The target was an energy transducer TonB family protein from Hymenobacter.

Target sequence: MQCLPSFAGGQEALDELLRKKIKRPSGPRQRGTVQVSFVVLTTGGVSNVHIKPGNGLAPAYDAAMISAINSLPAAFQPGGCNGNARAMEITIPYTFR

Starting minibinder sequence: MTFNEAFRRADEELERRRAEGDRNPSVSLIGTDENGKRYRLDFYLRPEPDADGDYVIVMPNPTPLD

Here is the predicted structure of the unmutated complex.
């Protein structure tokens, strides 16, 4: 039984969708991992998308990540056990290769 | 225990502590992933509810124990 928030289609579907939505900034290529934090709402949507200090890569890359997360469909299964939904902040890594 | 069971237990305990007047409750539990790797899982409630009146649970990245 799933109590942690999850994206419809699982982590693989989320990763694929993010690859399609994230727009690599123009200019010199930077590589690294961005850690993005956000609240999964009891509705399955997201809010309060932010990158905590020390978790970013570069301003343009951080902005691209935040924009991509804000554009996700409301397709998260909210946190909480069966019939007891709970708003939950989670942190997801994304690596720019 | 699984991460889902750890979350269920933490949710119950955090709500209990909040109802008893703890403004910043937190719980730490040991979870095991599907590969048997062990982590310390930390859960806490934000002190203020969100715009809809729901208290938000925060689980920082799990800390590997092995």
């Amino acid at each position: 039984m799933q109590c942690l928030p999850s994206f419809a289609g699982g982590q693989e579907a989320l990763d694929e969708l993010l690859r399609k939505k994230i727009k690599r900034p123009s200019g010199p290529r930077q590589r690294g991992t961005v850690q993005v934090s956000f609240v999964v709402l009891t509705t399955g949507g997201v809010s309060n998308v932010h990158i905590k200090p020390g978790n970013g890569l570069a301003p343009a890359y951080d902005a691209a990540m935040i924009s991509a997360i804000n554009s996700l469909p409301a397709a998260f299964q909210p946190g909480g056990c069966n019939g007891n939904a709970r708003a939950m902040e989670i942190t997801i890594p994304y690596t720019f290769r | 225990m699984t991460f889902n069971e750890a979350f269920r237990r933490a949710d119950e305990e955090l709500e209990r502590r909040r109802a008893e007047g703890d403004r910043n409750p937190s719980v730490s539990l040991i979870g095991t992933d599907e590969n048997g790797k062990r982590y310390r899982l930390d859960f806490y409630l934000r002190p203020e509810p969100d715009a809809d009146g729901d208290y938000v649970i925060v689980m920082p990245n799990p800390t590997p124990l092995d």

Every verdict on binding here comes from a prediction of the interface, so structures and outcomes alike were computed rather than measured.

## Trial 1: positions 45 and 46

Leu45→Ile + Arg46→Leu was predicted to be neutral, and the starting design remained the baseline. On the binder's second strand, Leu45 had only grazed target Arg86, and Ile45 made no consistent contact. In the adjoining loop, leucine could not keep Arg46's salt bridge to target Glu89. Elsewhere, binder Tyr55 traded its backbone hydrogen bond to Arg86 for another hydrogen bond and some packing there, while binder Met59 lost contact with target Met88. The salt bridge seemed dispensable, unless other changes offset its loss.

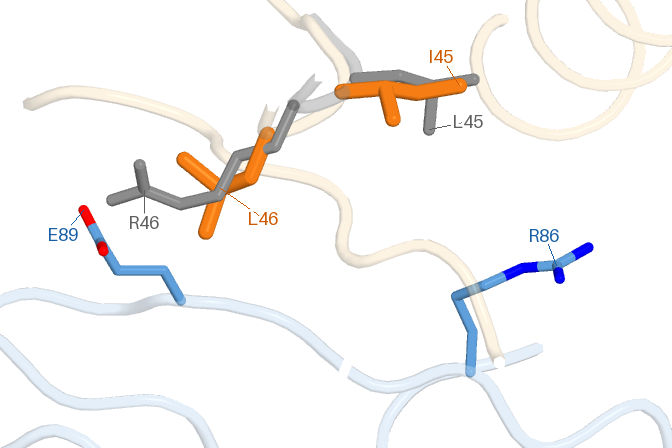
Leu45→Ile + Arg46→Leu near target Arg86 and Glu89, with old side chains in gray, new ones in orange and target residues in blue. Dashes in these pictures mark polar contacts in a single prediction; the text follows the consensus of the predictions, so the two can differ.

## Trial 2: positions 4 and 56

Asn4→Leu + Val56→Ala gave a poorer predicted binder, with no reliable pose, and was dropped. Asn4, in the binder's first helix, had hydrogen-bonded to the backbone of target Met1, Cys3 and Leu4, which a leucine side chain cannot do. Binder Val56 had nestled against target Val39, Ala87, Met88 and Glu89, and alanine would cover less of that patch. Either loss could have been responsible.

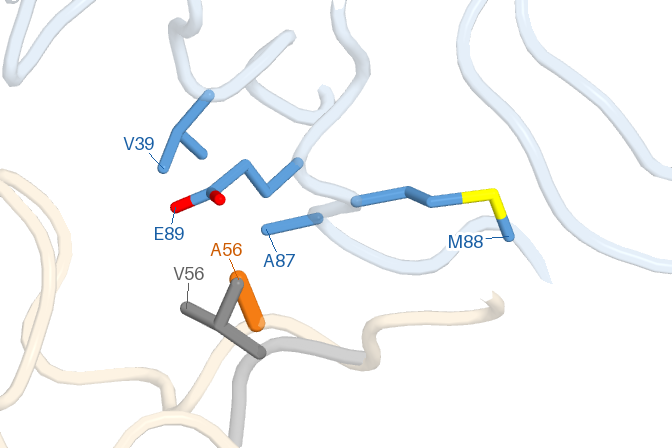
Val56→Ala beside target Val39, Ala87, Met88 and Glu89.

## Trial 3: position 56

With Val56→Leu alone, predicted binding was weaker, so the baseline kept valine. The variant could not be placed on the target with confidence. Leucine is also hydrophobic, but it is longer and branches farther from the backbone. This loop position probably needed valine's compact shape to fit between target Val39 and the stretch from Ala87 to Glu89.

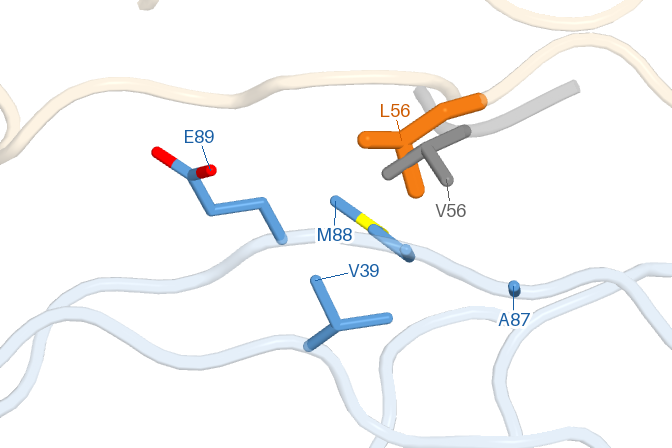
Val56→Leu with target Val39, Ala87, Met88 and Glu89.

## Trial 4: positions 4 and 55

The modelled interface deteriorated with Asn4→Val + Tyr55→Glu, and the pair was discarded. No dependable pose emerged. Like leucine, valine lacks the amide that Asn4 offered to the target's N-terminal backbone. Binder Tyr55 had bonded to target Arg86 through its backbone, which glutamate could in principle still do, but the loop lost an aromatic ring and gained a charge. The two effects could not be separated.

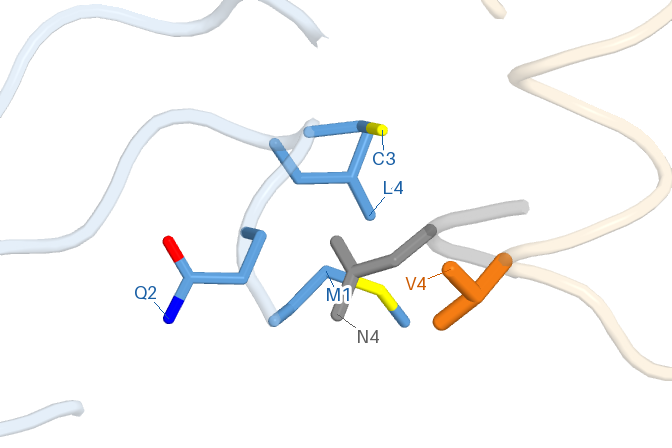
Asn4→Val next to target Met1, Gln2, Cys3 and Leu4.

## Trial 5: position 61

Asn61→His left predicted binding about the same and was not adopted. In the loop after the binder's third strand, both residues only brushed target Gln35 and Thr91. A backbone hydrogen bond appeared between binder Met59 and target Glu89, with no evident benefit. Exchanging one polar side chain for another apparently mattered little at this edge.

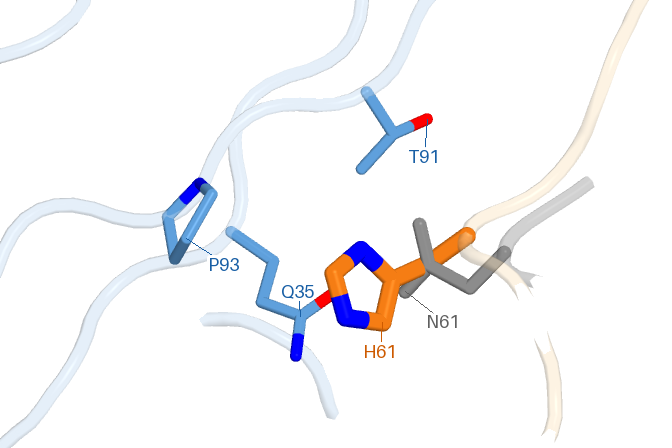
Asn61→His near target Gln35, Thr91 and Pro93.

## Trial 6: positions 7 and 45

Phe7→Tyr + Leu45→Lys was predicted to be deleterious, leaving the baseline unchanged. The binding pose became uncertain. From the binder's first helix, Phe7 had rested on target Cys3, Leu4 and Met88, a nonpolar surface where an added hydroxyl might lack room or a partner. Lys45 placed a positive charge near target Arg86 and could also have unsettled the binder's own strand, so tyrosine could not be blamed alone.

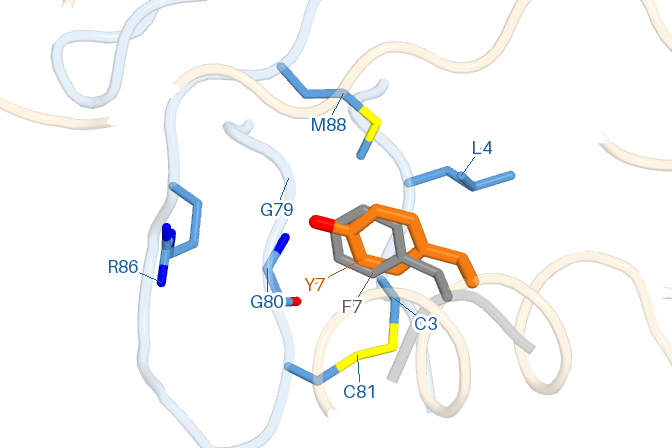
Phe7→Tyr among target residues including Cys3, Leu4 and Met88.

## Trial 7: positions 7 and 55

The Phe7→Glu + Tyr55→Asp variant was expected to be a weaker binder and was set aside. Again the prediction found no convincing arrangement. Glu7 would bring a carboxylate to the hydrophobic patch that the ring had covered, and burying a charge is costly. Asp55 made this another poorer variant with an acid in that binder loop, although neither acid was tested alone.

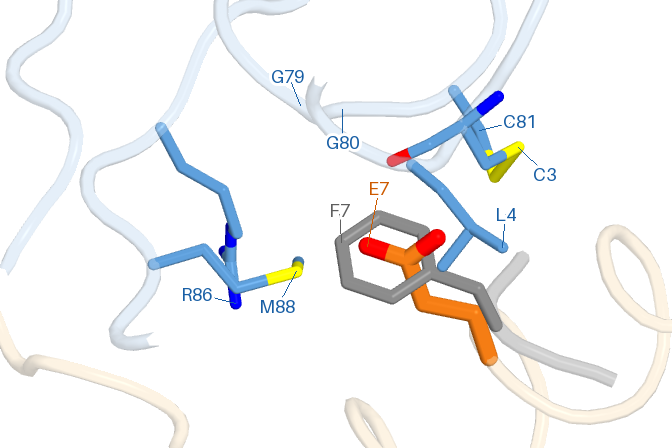
Phe7→Glu facing target residues including Cys3, Leu4 and Met88.

## Trial 8: position 54

Asp54→Asn made no appreciable difference to predicted binding, so aspartate stayed. This binder loop residue had lain at the fringe of target Thr42 and Ala87, and asparagine kept only a faint contact with Thr42. The two side chains are similar in shape, and the negative charge seemed to contribute little in this baseline.

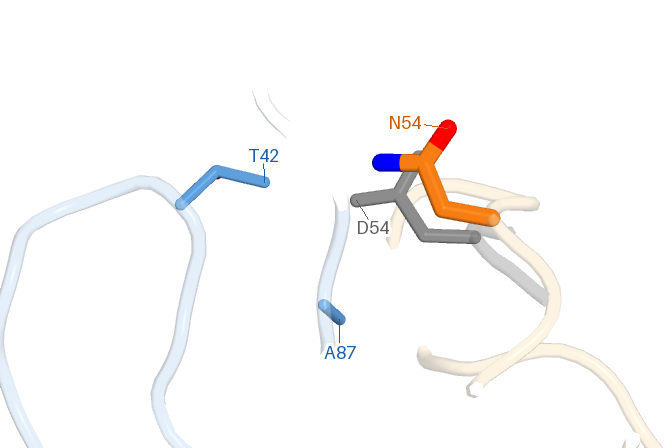
Asp54→Asn beside target Thr42 and Ala87.

## Trial 9: position 61

Asn61→Pro produced a better predicted binder and became the baseline. Where asparagine had skimmed target Gln35 and Thr91, the proline ring packed against Thr91. The backbone hydrogen bond from binder Met59 to target Glu89 also formed, but it had done so with His61 without helping. The likelier explanation was the new packing, perhaps aided by proline stiffening the chain at the end of the strand.

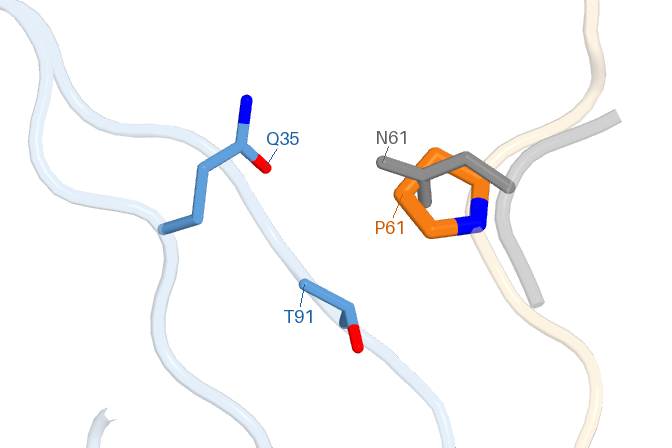
Asn61→Pro with target Gln35 and Thr91.

## Trial 10: position 59

Predicted binding weakened with Met59→Lys, which was not kept. Methionine, on the binder's third strand, had leaned on target Met88 while its backbone paired with Glu89. The lysine variant had no trustworthy pose. Lysine is similarly long and flexible, so its charged tip was the probable difficulty in the nonpolar surroundings of target Leu4 and Met88.

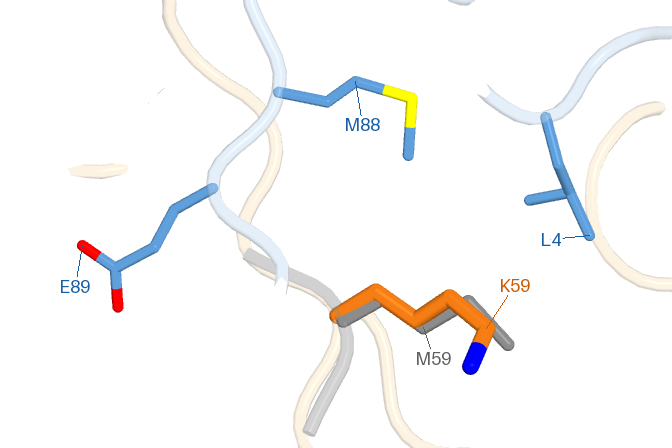
Met59→Lys near target Leu4, Met88 and Glu89.

## Trial 11: positions 55 and 59

The modelled interface improved with Tyr55→Phe + Met59→Phe, and both were carried forward. Phe59 kept the backbone bond to target Glu89 and packed against target Leu4, whereas methionine had contacted Met88. Phe55 lost the backbone bond to target Arg86 and only grazed that residue and Ala87. Meanwhile, binder Ile57 gained packing with Met88, and binder Asp11 with Arg86. A larger hydrophobic group at position 59 was a plausible source of the gain, but this trial did not isolate it.

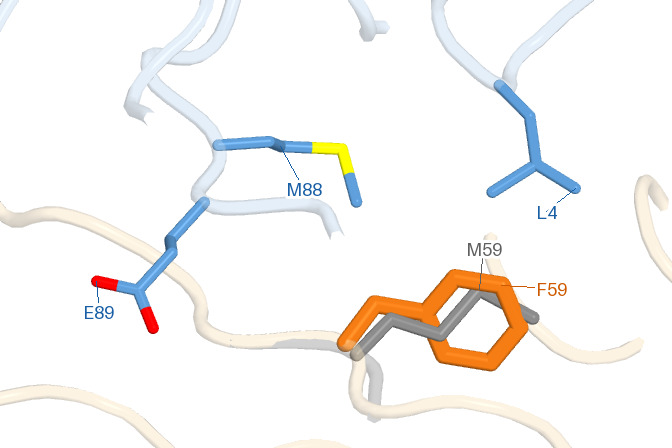
Met59→Phe with target Leu4, Met88 and Glu89.

## Trial 12: position 8

Arg8→Glu was predicted to be neutral, and the baseline retained arginine. Both versions of this binder helix residue lay against target Cys81. Since reversing the charge changed so little, the contact probably relied on the aliphatic stem that the two side chains share.

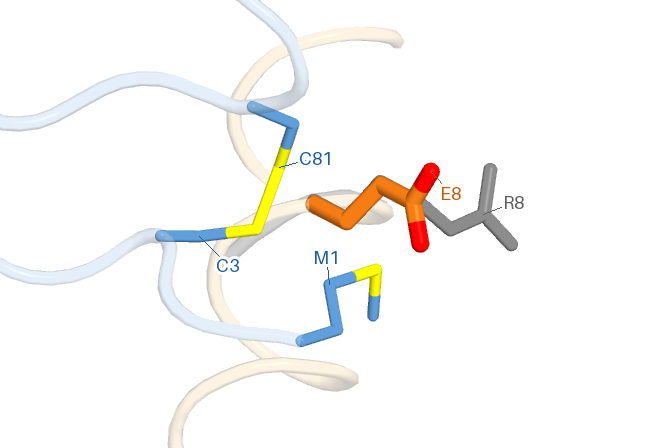
Arg8→Glu near target Met1, Cys3 and Cys81.

## Trial 13: positions 7 and 8

Phe7→Leu + Arg8→Val made a far poorer predicted binder, with no credible pose, and was rejected. In the baseline, binder Phe7 spanned target Cys3, Leu4, Gly80, Cys81 and Met88, a spread that the smaller leucine would struggle to cover. Valine lacks Arg8's long stem for reaching Cys81 and is less comfortable in a helix. Both positions were hydrophobic in the variant, so greasiness alone appeared insufficient.

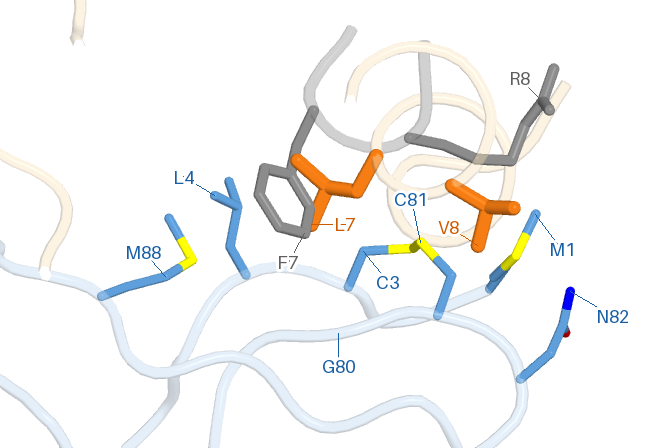
Phe7→Leu + Arg8→Val laid onto the earlier design's pose, among target residues including Cys3, Leu4, Cys81 and Met88.

## Trial 14: positions 46 and 61

Arg46→His + Pro61→Ala was expected to bind more weakly and was not taken forward. His46 made only glancing contact with target Glu89 in place of the salt bridge, and Ala61 lost proline's packing on target Thr91. The salt bridge had already been removed without a net cost in trial 1, while proline had helped by itself in trial 9. That pointed to position 61, though histidine may have contributed.

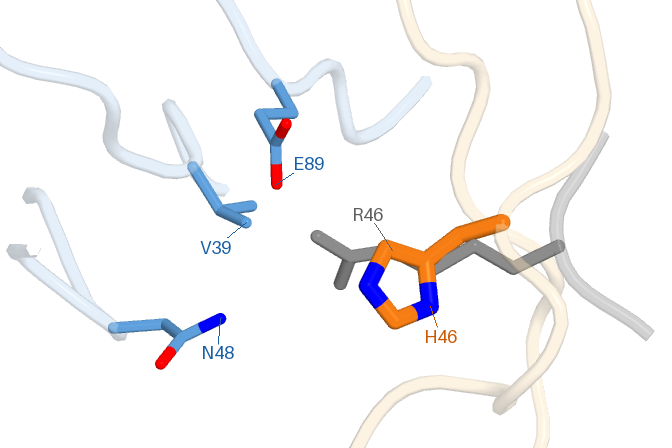
Arg46→His with target Val39, Asn48 and Glu89.

## Trial 15: position 59

The modelled interface deteriorated sharply with Phe59→Ile, so phenylalanine stayed. Isoleucine preserved the backbone bond to target Glu89 but packed against Met88 instead of Leu4. The binder's helix also lost contacts: Asn4 no longer touched target Gln2 or bonded to the Leu4 backbone, and Phe7 left target Gly80. The longer reach of the Phe59 ring may have helped hold the target's N-terminus against the helix, which a short, β-branched side chain could not do.

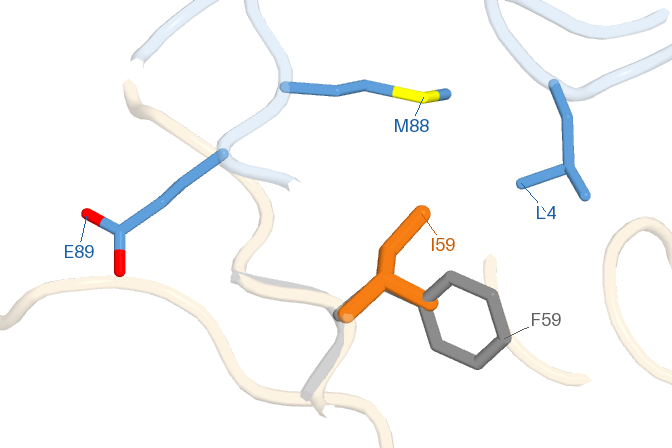
Phe59→Ile beside target Leu4, Met88 and Glu89.

## Trial 16: position 44

With Tyr44→Gln, predicted binding was much stronger, and the variant became the baseline. Neither side chain, on the binder's second strand, made lasting contact with the target. The changes lay elsewhere: binder Glu15 formed a salt bridge with target Arg86, Asp54 hydrogen-bonded to target Thr42, and Phe55 made a backbone bond to Arg86. Binder Asp11 lost its packing on Arg86. Removing the bulky ring may have let the binder's helix and loop settle differently, but the contacts did not reveal how.

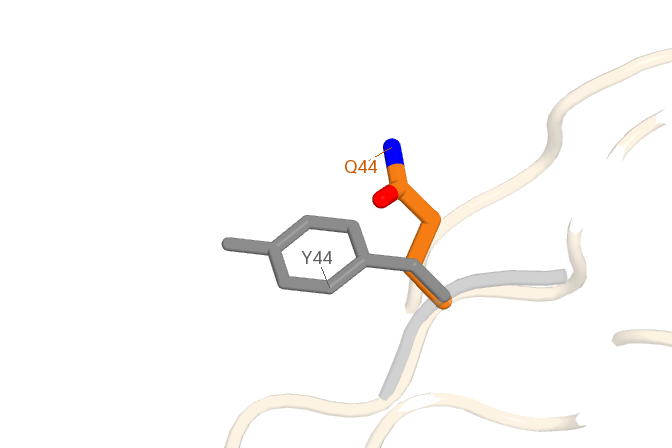
Tyr44→Gln, with no target residue close enough to be drawn.

## Trial 17: position 55

Restoring tyrosine with Phe55→Tyr gave an equivalent predicted binder, and Phe55 was retained. Both residues bonded to target Arg86 through the binder's backbone, so the hydroxyl had no apparent role. This suggested that Phe59 had supplied the gain in trial 11, although the baseline had changed since then.

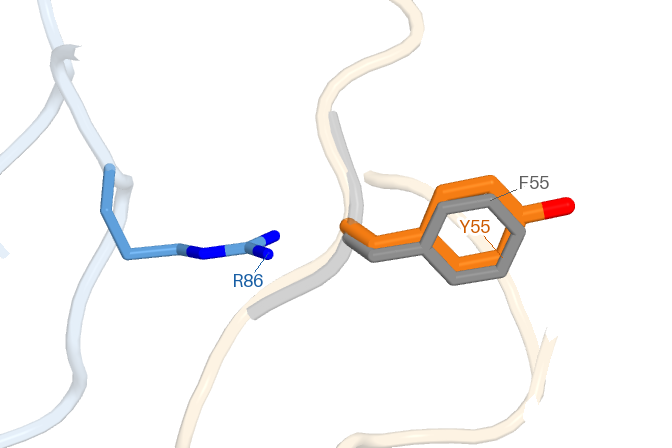
Phe55→Tyr next to target Arg86.

## Trial 18: position 9

Arg9→Leu left the modelled interface essentially unchanged and was not adopted. Although position 9 shared a helix with binder Phe7 and Asp11, neither arginine nor leucine engaged the target there. Both suit a helix, which may explain the tolerance.

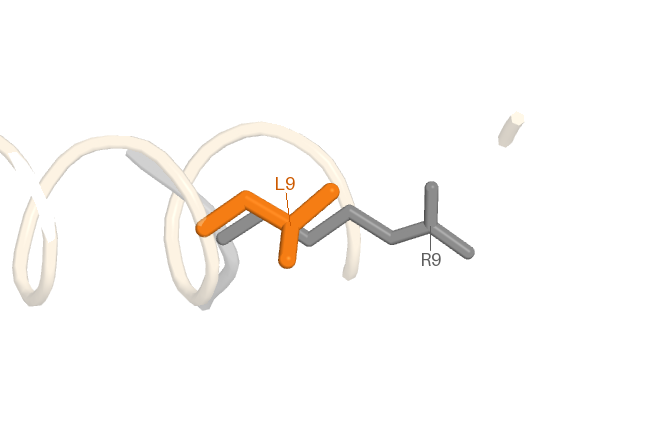
Arg9→Leu, with no target residue near enough to show.

## The final design and what the predictions favor

The best design was the baseline from trial 16, carrying Tyr44→Gln + Tyr55→Phe + Met59→Phe + Asn61→Pro. It was a far better predicted binder than the start, with a confidently modelled interface.

Final sequence: MTFNEAFRRADEELERRRAEGDRNPSVSLIGTDENGKRYRLDFQLRPEPDADGDFVIVFPPPTPLD

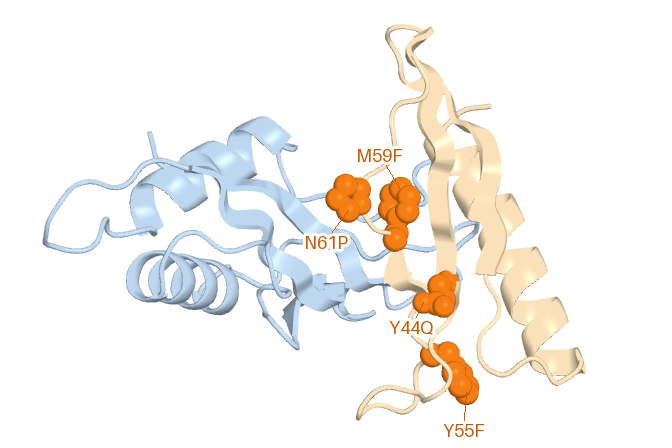
The whole final complex, with the target in pale blue, the binder in pale orange and side chains that differ from the start as orange spheres.

The predictions favored a binder strand pairing with target Ala87 and Glu89 through the backbones of Ile57 and Phe59, flanked by well-fitted nonpolar side chains. These were a compact valine at 56 against target Val39, an aromatic ring at 59 against Leu4 and Met88, and a proline at 61 against Thr91.

On the binder's helix, they favored keeping Asn4 for the target's N-terminal backbone and Phe7 for the patch around Cys3, Leu4 and Met88, though both were only ever replaced alongside another residue. The acidic Asp11 and Glu15 paired with target Arg86 but were never varied. Away from the interface, glutamine was strongly preferred to tyrosine at 44.

Binder positions 8, 9 and 54 tolerated the single substitutions tried, 55 accepted phenylalanine or tyrosine, and the Arg46 salt bridge looked optional. The predictions argued against leucine at 56 and lysine or isoleucine at 59 and, less directly, against nonpolar residues at 4, smaller or more polar ones at 7, acids at 55 and alanine at 56 or 61.